The target is a GyrI-like domain-containing protein from an unclassified Nonomuraea. Its binding site is a largely nonpolar helical face, rich in alanine and glycine and bordered by loops.

Target sequence: MKVDLKTYGPATCLSVTGMGEPGGAEHLAAIGALYAVAGGMGGPAGPLEGLWWVEEERPGLEVARELWRWHLMLPLAGVPEPGVVEAAREAVRVPRSAVDRVRVVTYTEGECVEALHVGPFSEEYVTLQVMEEFMAERGLVPNGPHHEVYLTAFDDPAPRTVLRQPVRRG

The starting binder is an 82-residue miniprotein: GKKKIRFKKDPTLLELLEILLSMNDSALRAFLSAMGMSPPAEDQRDLFRELAEVDDEGEYDFDEDNEAERQVQRFIERVFLQ

Here is the predicted structure of the unmutated complex.
């Protein structure tokens, strides 16, 4: 398994935040909202991504999954022209839904430890352990939420997910 | 054959269905592909429309021999019957 230290500069995405278990109705409605709005803008420039965290001090894997928080993102090729996102949201015509919460965000994640996870989501703890060992060997500590880039469909028989952890020197 | 699914329509399920039905063809195809439903087709949009129109504690008969219907059935079971 290869673990890399990479630096990420500015990225522009359609984004939506929320709470609820992975694959639950709230999570899927938010993903649907991103794709619906992106469809009015020529489609996304890359795969779905998510930032994940919990509002509790306990480790996230010990927190009930319906309390998991997420910031879901579809990358864009660049910063859209003014009014484009608003027009795309209006064209979807689902008021008072996750569509109303879709916005454009530009962010800089900075230095990250990153690995490709090959396998089911339930086995991500194996990959995370290797990443944590890599960080410990180098005096690196977390500096932002857990980040996932979904390279394959959620039901893919050969799933692949980039796991990315923003870091800083401890 | 046919498989009868009973499900309860809550506000979040209705929101998801409305969003799916609002998508243009390329958006719906991209979403369904990301969810593992391929190939996306007009049949899947019609199925989502029929599901949105079922009564509050409605039921729907899925054709187990139709791949598009089987994919929608699995999606519904995952999301709405978990």
């Amino acid at each position: 398994m290869k673990v890399d230290l990479k630096t990420y500069g500015p990225a522009t995405c359609l984004s939506v935040t929320g709470m609820g278990e992975p694959g639950g109705a709230e999570h899927l409605a938010a993903i649907g909202a991103l794709y619906a709005v992106a469809g009015g803008m020529g489609g996304p420039a890359g795969p779905l991504e998510g930032l994940w965290w919990v509002e509790e001090e306990r480790p996230g894997l010990e927190v009930a999954r319906e309390l998991w928080r997420w910031h879901l993102m579809l990358p864009l090729a660049g910063v859209p022209e003014p009014g484009v996102v608003e027009a795309a949201r209006e064209a979807v015509r689902v008021p008072r839904s996750a569509v109303d919460r879709v916005r454009v965000v530009t962010y800089t994640e900075g230095e990250c430890v990153e690995a490709l996870h090959v396998g089911p989501f339930s086995e991500e703890y194996v990959t995370l352990q290797v990443m944590e060992e890599f960080m410990a060997e180098r005096g690196l500590v977390p500096n932002g939420p857990h980040h996932e880039v979904y390279l394959t469909a959620f039901d893919d028989p050969a799933p692949r997910t980039v796991l990315r952890q923003p870091v800083r020197r401890g | 054959g046919k498989k009868k699914i009973r499900f309860k329509k809550d506000p979040t399920l209705l929101e998801l269905l409305e969003i799916l039905l609002s998508m243009n063809d390329s958006a719906l195809r991209a979403f369904l592909s990301a969810m593992g439903m391929s190939p996306p087709a007009e049949d899947q949009r019609d199925l989502f429309r029929e599901l949105a129109e079922v009564d509050d504690e409605g039921e729907y008969d899925f054709d187990e021999d139709n791949e598009a219907e089987r994919q929608v059935q699995r999606f519904i079971e995952r999301v709405f019957l978990q």

All structures and outcomes here are computational predictions, untested by experiment.

The binder's first helix lays Leu16 against target Leu28 and Ala29, and Ile19 among target residues that include Gly32, Ala33, Val94 and Val99. Its second helix brings Phe31 to target Ile31, Gly32 and Tyr35, while its fourth helps cover target Leu28. This starting design is the current lead.

The first design carries E15F/N24W/A34M/Q82D and is predicted to destabilize the complex severely. In the lead, binder Glu15, Asn24 and Ala34 hydrogen-bond to the backbone of target Ala98, Gly39 and Phe154, respectively. The edited binder cannot be placed reliably, so its contacts are unknown, but trading polar side chains for bulky rings may sacrifice some of these bonds.

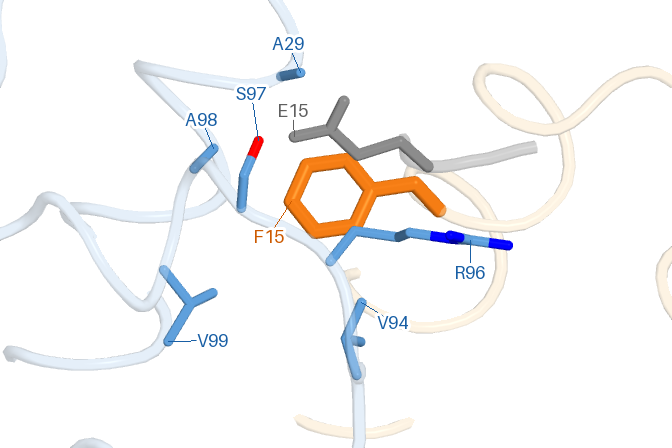
E15F near target Ala29, Ser97 and Ala98, with the old side chain gray, the new one orange and target residues blue. Here and below, any dashes link polar atoms that lie close in one sampled model; the text goes by what most predictions agree on, which may be fewer bonds.

With T12L/L16F/N24P, the modelled interface deteriorates. Binder Leu12 keeps threonine's partners, but Phe16 loses target Ala29 while holding Leu28. Binder Pro24, which cannot donate a hydrogen bond, gives up the link to target Gly39. Either loss could contribute.

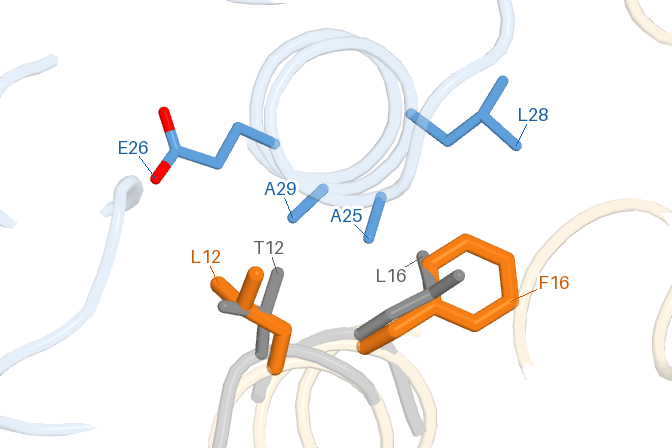
T12L and L16F beside target Ala25, Glu26, Leu28 and Ala29.

E15M/L16I/E18V is predicted to impair binding greatly. Binder Met15 still touches target Ser97 but lacks glutamate's bond to the Ala98 backbone. Binder Ile16 exchanges target Leu28 for Ala25, and the unedited Ile19 loses target Ala33, suggesting that the first helix sits less snugly.

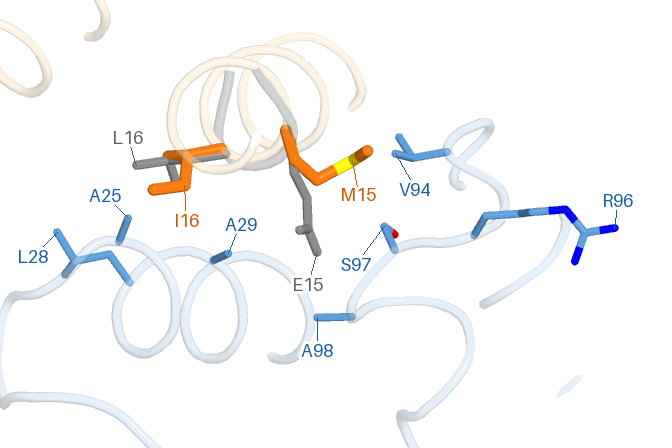
E15M and L16I with target Ala25, Leu28, Ser97 and Ala98.

For S26E/A27G/A41L/V79A, the predicted effect is positive. Binder Ser26 had no lasting partner, whereas the longer Glu26 reaches target Gly42 and Gly43 and hydrogen-bonds to the latter's backbone. Glycines leave their backbone accessible, which suits a polar side chain. Binder Asn24 also settles against target Gly39, while binder Gly27 and Ala79 only graze the target and Leu41 stays clear. The new bond is a plausible cause, though no edit is isolated. All four carry forward in the current lead.

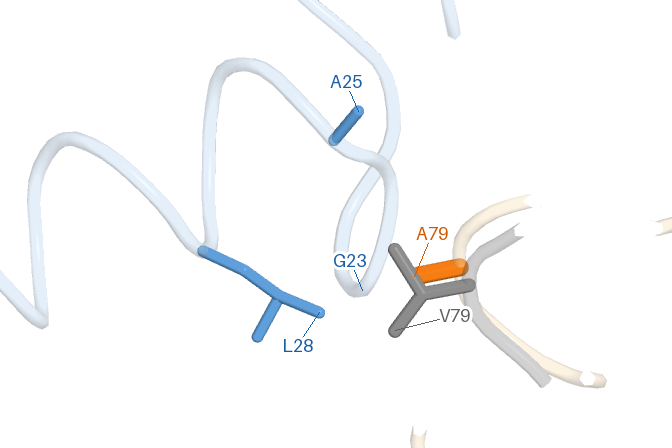
V79A near target Gly23, Ala25 and Leu28.

M23F/E26L/A30Y/F75V is predicted to diminish binding sharply. Binder Leu26 touches target Gly42 but cannot make glutamate's bond to Gly43, and the short binder Val75 scarcely reaches target Leu28. Binder Phe23 keeps methionine's partners and Tyr30 adds target Gly43 and Pro44, but this extra contact apparently does not compensate.

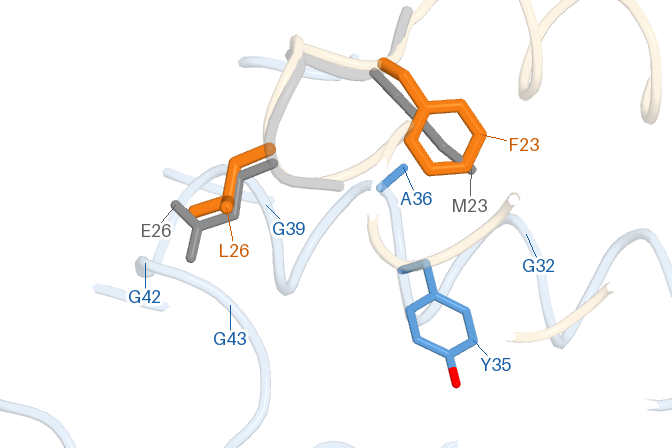
M23F and E26L with target Tyr35, Ala36, Gly42 and Gly43.

The predicted effect of E26R/A30G/F75L is neutral, so the lead stays. Binder Arg26 still lies along target Gly42 and Gly43, now bonding to the backbone of target Gly39, so one long polar residue may substitute for another here. Binder Leu75 preserves contact with target Leu28, while Gly30 largely lets go of target Tyr35.

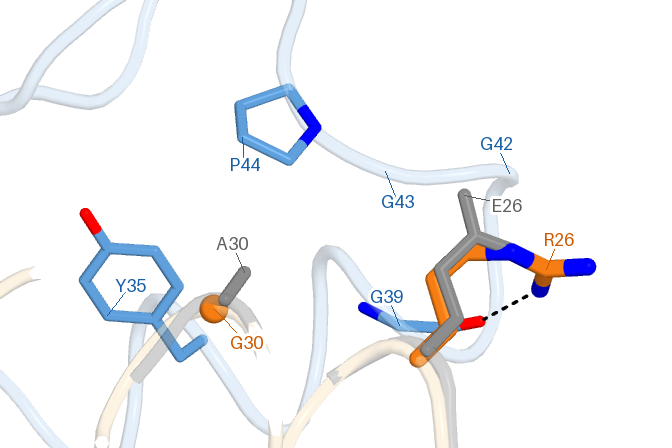
E26R and A30G beside target Tyr35, Gly39, Gly42 and Gly43.

T12L/P39V/E77R leaves predicted binding about the same and is not kept. Binder Leu12 adds target Glu26 to threonine's contact with Ala25, and binder positions 39 and 77 remain outside the interface. This hints that T12L was not the main liability when paired with L16F and N24P.

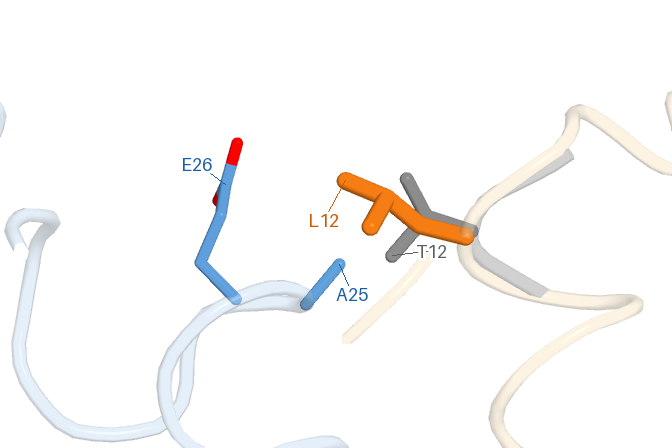
T12L next to target Ala25 and Glu26.

Under S22M/G27Q/A30N/M35L, the modelled interface deteriorates badly. Locally, much looks promising: binder Met22 adds target Val94, Gln27 bonds to the backbone of target Ala36, and Leu35 meets target Leu28 and Phe154. However, binder Asn24 loses its hold on target Gly39, and binder Glu26 loses target Gly42. A glutamine where there was only glycine may displace these neighbours.

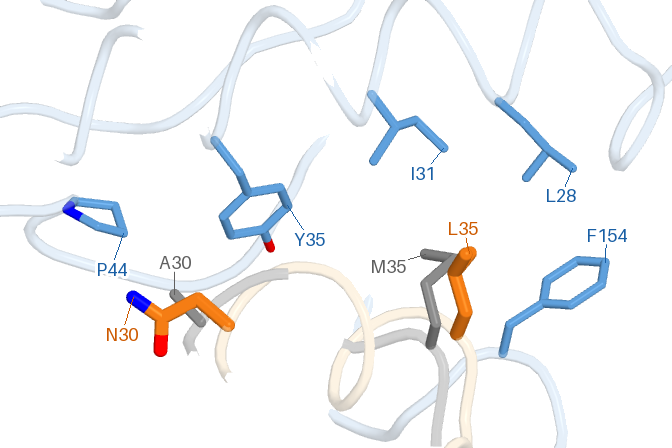
M35L and A30N with target Leu28, Tyr35 and Phe154.

L16E/F31Y/R78L/A79M has a strongly negative predicted effect. Binder Glu16 bonds to the backbone of target Ala29 but brings a charge against nonpolar Leu28. Binder Tyr31 keeps phenylalanine's partners while adding a hydroxyl. Removing water from these polar groups may cost more than it returns. Binder Phe75 and Phe80 also lose target Leu28 and Ala25, respectively, as Met79 moves onto that leucine.

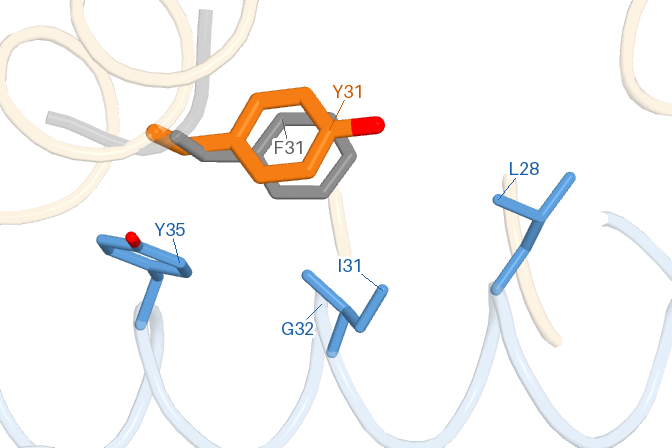
F31Y among target Leu28, Ile31, Gly32 and Tyr35.

The design with E15D/L16Q/E18D/S22K is predicted to destabilize the complex greatly. In the lead, these first-helix positions touch target Leu28, Ala29, Val92, Val94 and Ser97. No dependable arrangement emerges after the edits. Shorter acids may fall short of their partners, and glutamine and lysine probably suit this nonpolar surface poorly.

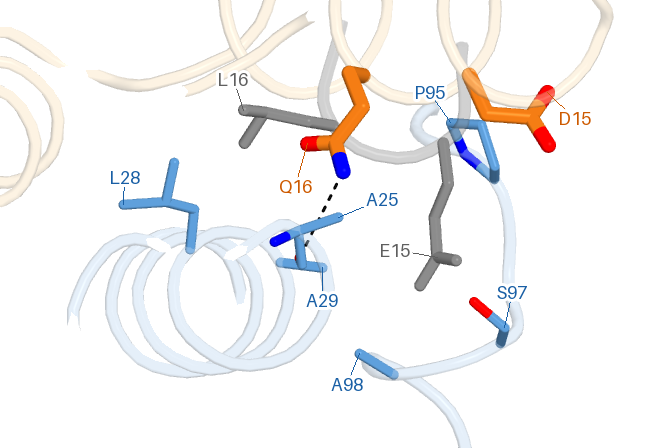
E15D and L16Q near target Leu28, Ala29, Ser97 and Ala98.

F31M/A34I/F75A is predicted to impair binding. Binder Met31 retains the ring's partners, and Ile34 adds nonpolar contact with target Phe154 while keeping the backbone bond. Binder Ala75, however, no longer reaches target Leu28, and a salt bridge from binder Arg74 to target Asp155 disappears. A looser fourth helix is one possible explanation.

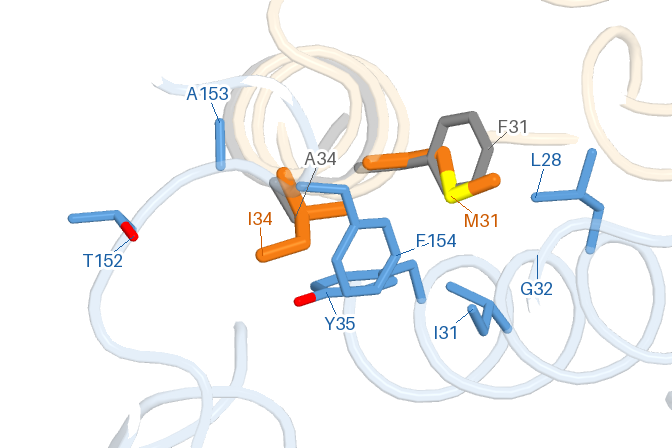
F31M and A34I with target Ile31, Tyr35 and Phe154.

With E18R/I19V/A34V/R78K, the modelled interface neither improves nor deteriorates, and the lead is retained. The smaller binder Val19 holds target Val94 and Val99 but loses Gly32 and Ala33, and binder Lys78 slips off target Phe154. Gains may offset this, as binder Val34 reaches target Leu48, and binder Met35 and Ala79 close on target Leu28.

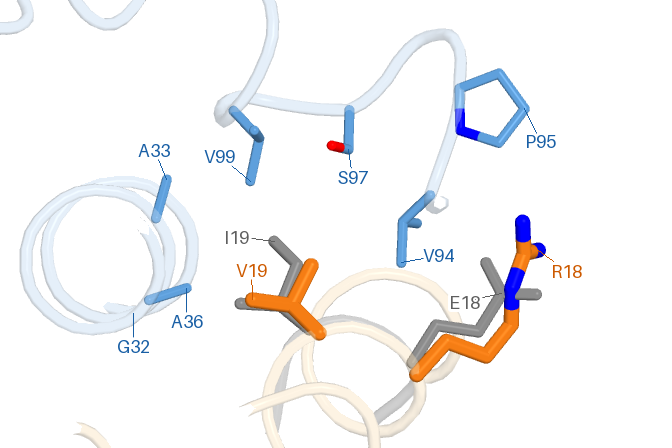
I19V and E18R beside target Gly32, Ala33, Val94 and Val99.

I19F/M23Y/M35Y/F75W is predicted to diminish binding drastically, and the binder has no trustworthy placement. In the lead, binder Ile19 and Met23 fit close to target Gly32 and its neighbouring alanines. Small residues let helices approach closely, so several larger rings could wedge the proteins apart.

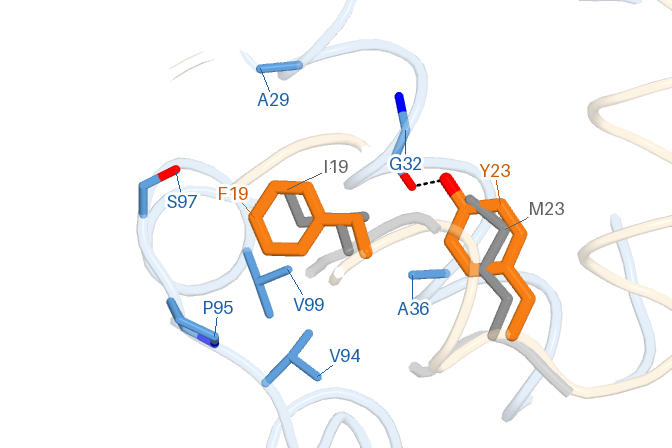
I19F and M23Y near target Gly32, Ala36, Val94 and Val99.

The predicted effect of I19L/A30V/R78I is negative. Binder Leu19 keeps target Ala33 and Val94 but loses Gly32 and Val99. Leucine and isoleucine are the same size, so branching may matter here. The other edits could also contribute: binder Val30 adds target Pro44, and Ile78 stays on target Phe154 but removes a positive charge near Asp155.

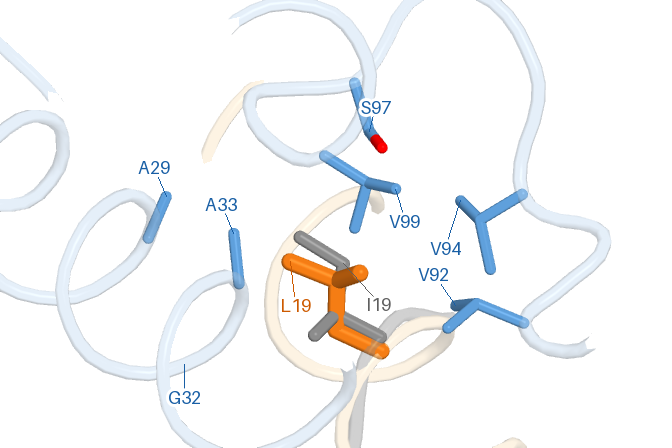
I19L among target Gly32, Ala33, Val94 and Val99.

I5V/P39A/V54T is predicted to boost binding, and these edits join the current lead. None of the three binder positions, one in a strand and two in loops, touches the target consistently before or after. Binder Ala79 gains contact with target Gly24, perhaps through a subtle shift in the fold, but the contacts do not really explain the result.

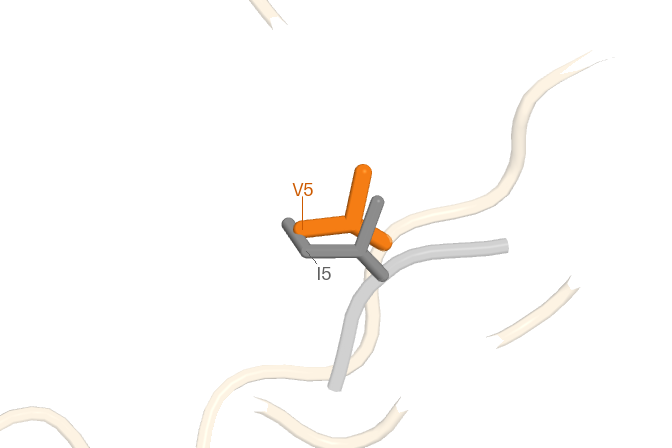
I5V in the binder, with no target residue close enough to be drawn.

With I19M/M23Q/F75L/F80Y, the modelled interface deteriorates markedly. Binder Gln23 keeps only target Ala36, losing Gly32 and Tyr35. Binder Met19 trades target Gly32 for Ala29, which binder Leu16 no longer touches. Binder positions 75 and 80 keep their partners, so poorer coverage around target Gly32 is the likelier cause.

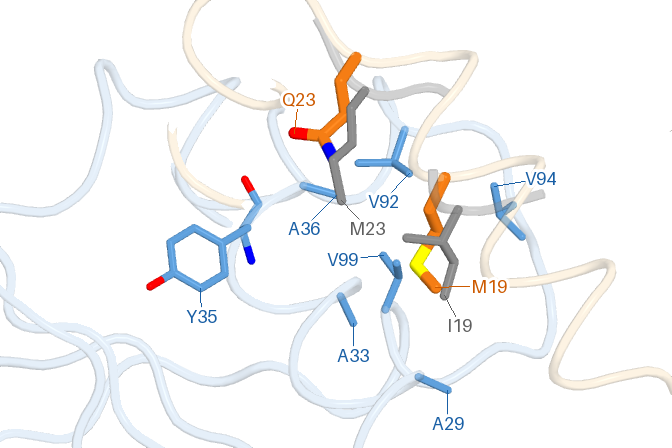
I19M and M23Q with target Ala29, Ala33, Tyr35 and Ala36.

The best design overall combines I5V/S26E/A27G/P39A/A41L/V54T/V79A and is predicted to improve binding greatly over the start.

Its sequence: GKKKVRFKKDPTLLELLEILLSMNDEGLRAFLSAMGMSAPLEDQRDLFRELAETDDEGEYDFDEDNEAERQVQRFIERAFLQ

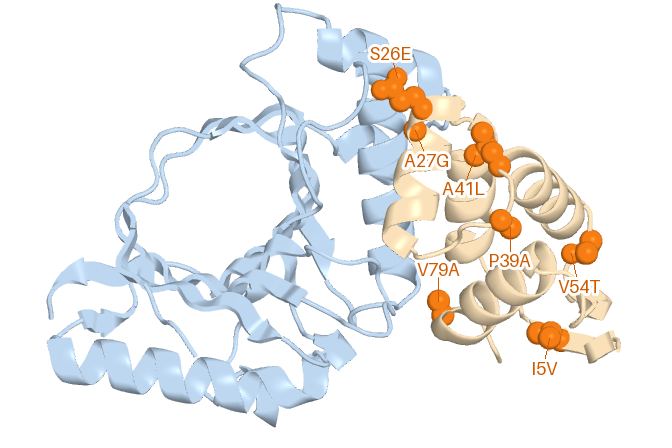
The whole final complex, with the target pale blue, the binder pale orange and side chains that differ from the start as orange spheres.

For this target, the predictions favor a close-fitting nonpolar centre, with binder Leu16, Ile19, Met23 and Phe31 covering the target helix from Leu28 to Ala36. Binder position 19 appears to prefer a beta-branched residue that reaches target Val94 and Val99. Position 75 seems to need a hydrophobic side chain long enough to touch target Leu28, such as phenylalanine or leucine. Since edits always come in groups, these preferences are inferences.

Around that centre, the predictions favor polar side chains that reach exposed backbone: binder Glu15 to target Ala98, Asn24 to target Gly39, and glutamate or arginine at binder position 26 to the glycine-rich stretch ending at target Gly43. In the best design, binder Ala34 also bonds backbone to backbone with target Phe154, and binder Arg78 forms a salt bridge with target Asp155. The changes to avoid are crowding the centre with larger rings, putting polar groups at binder positions 16 and 23, and gaining new contacts at the price of the surrounding hydrogen bonds.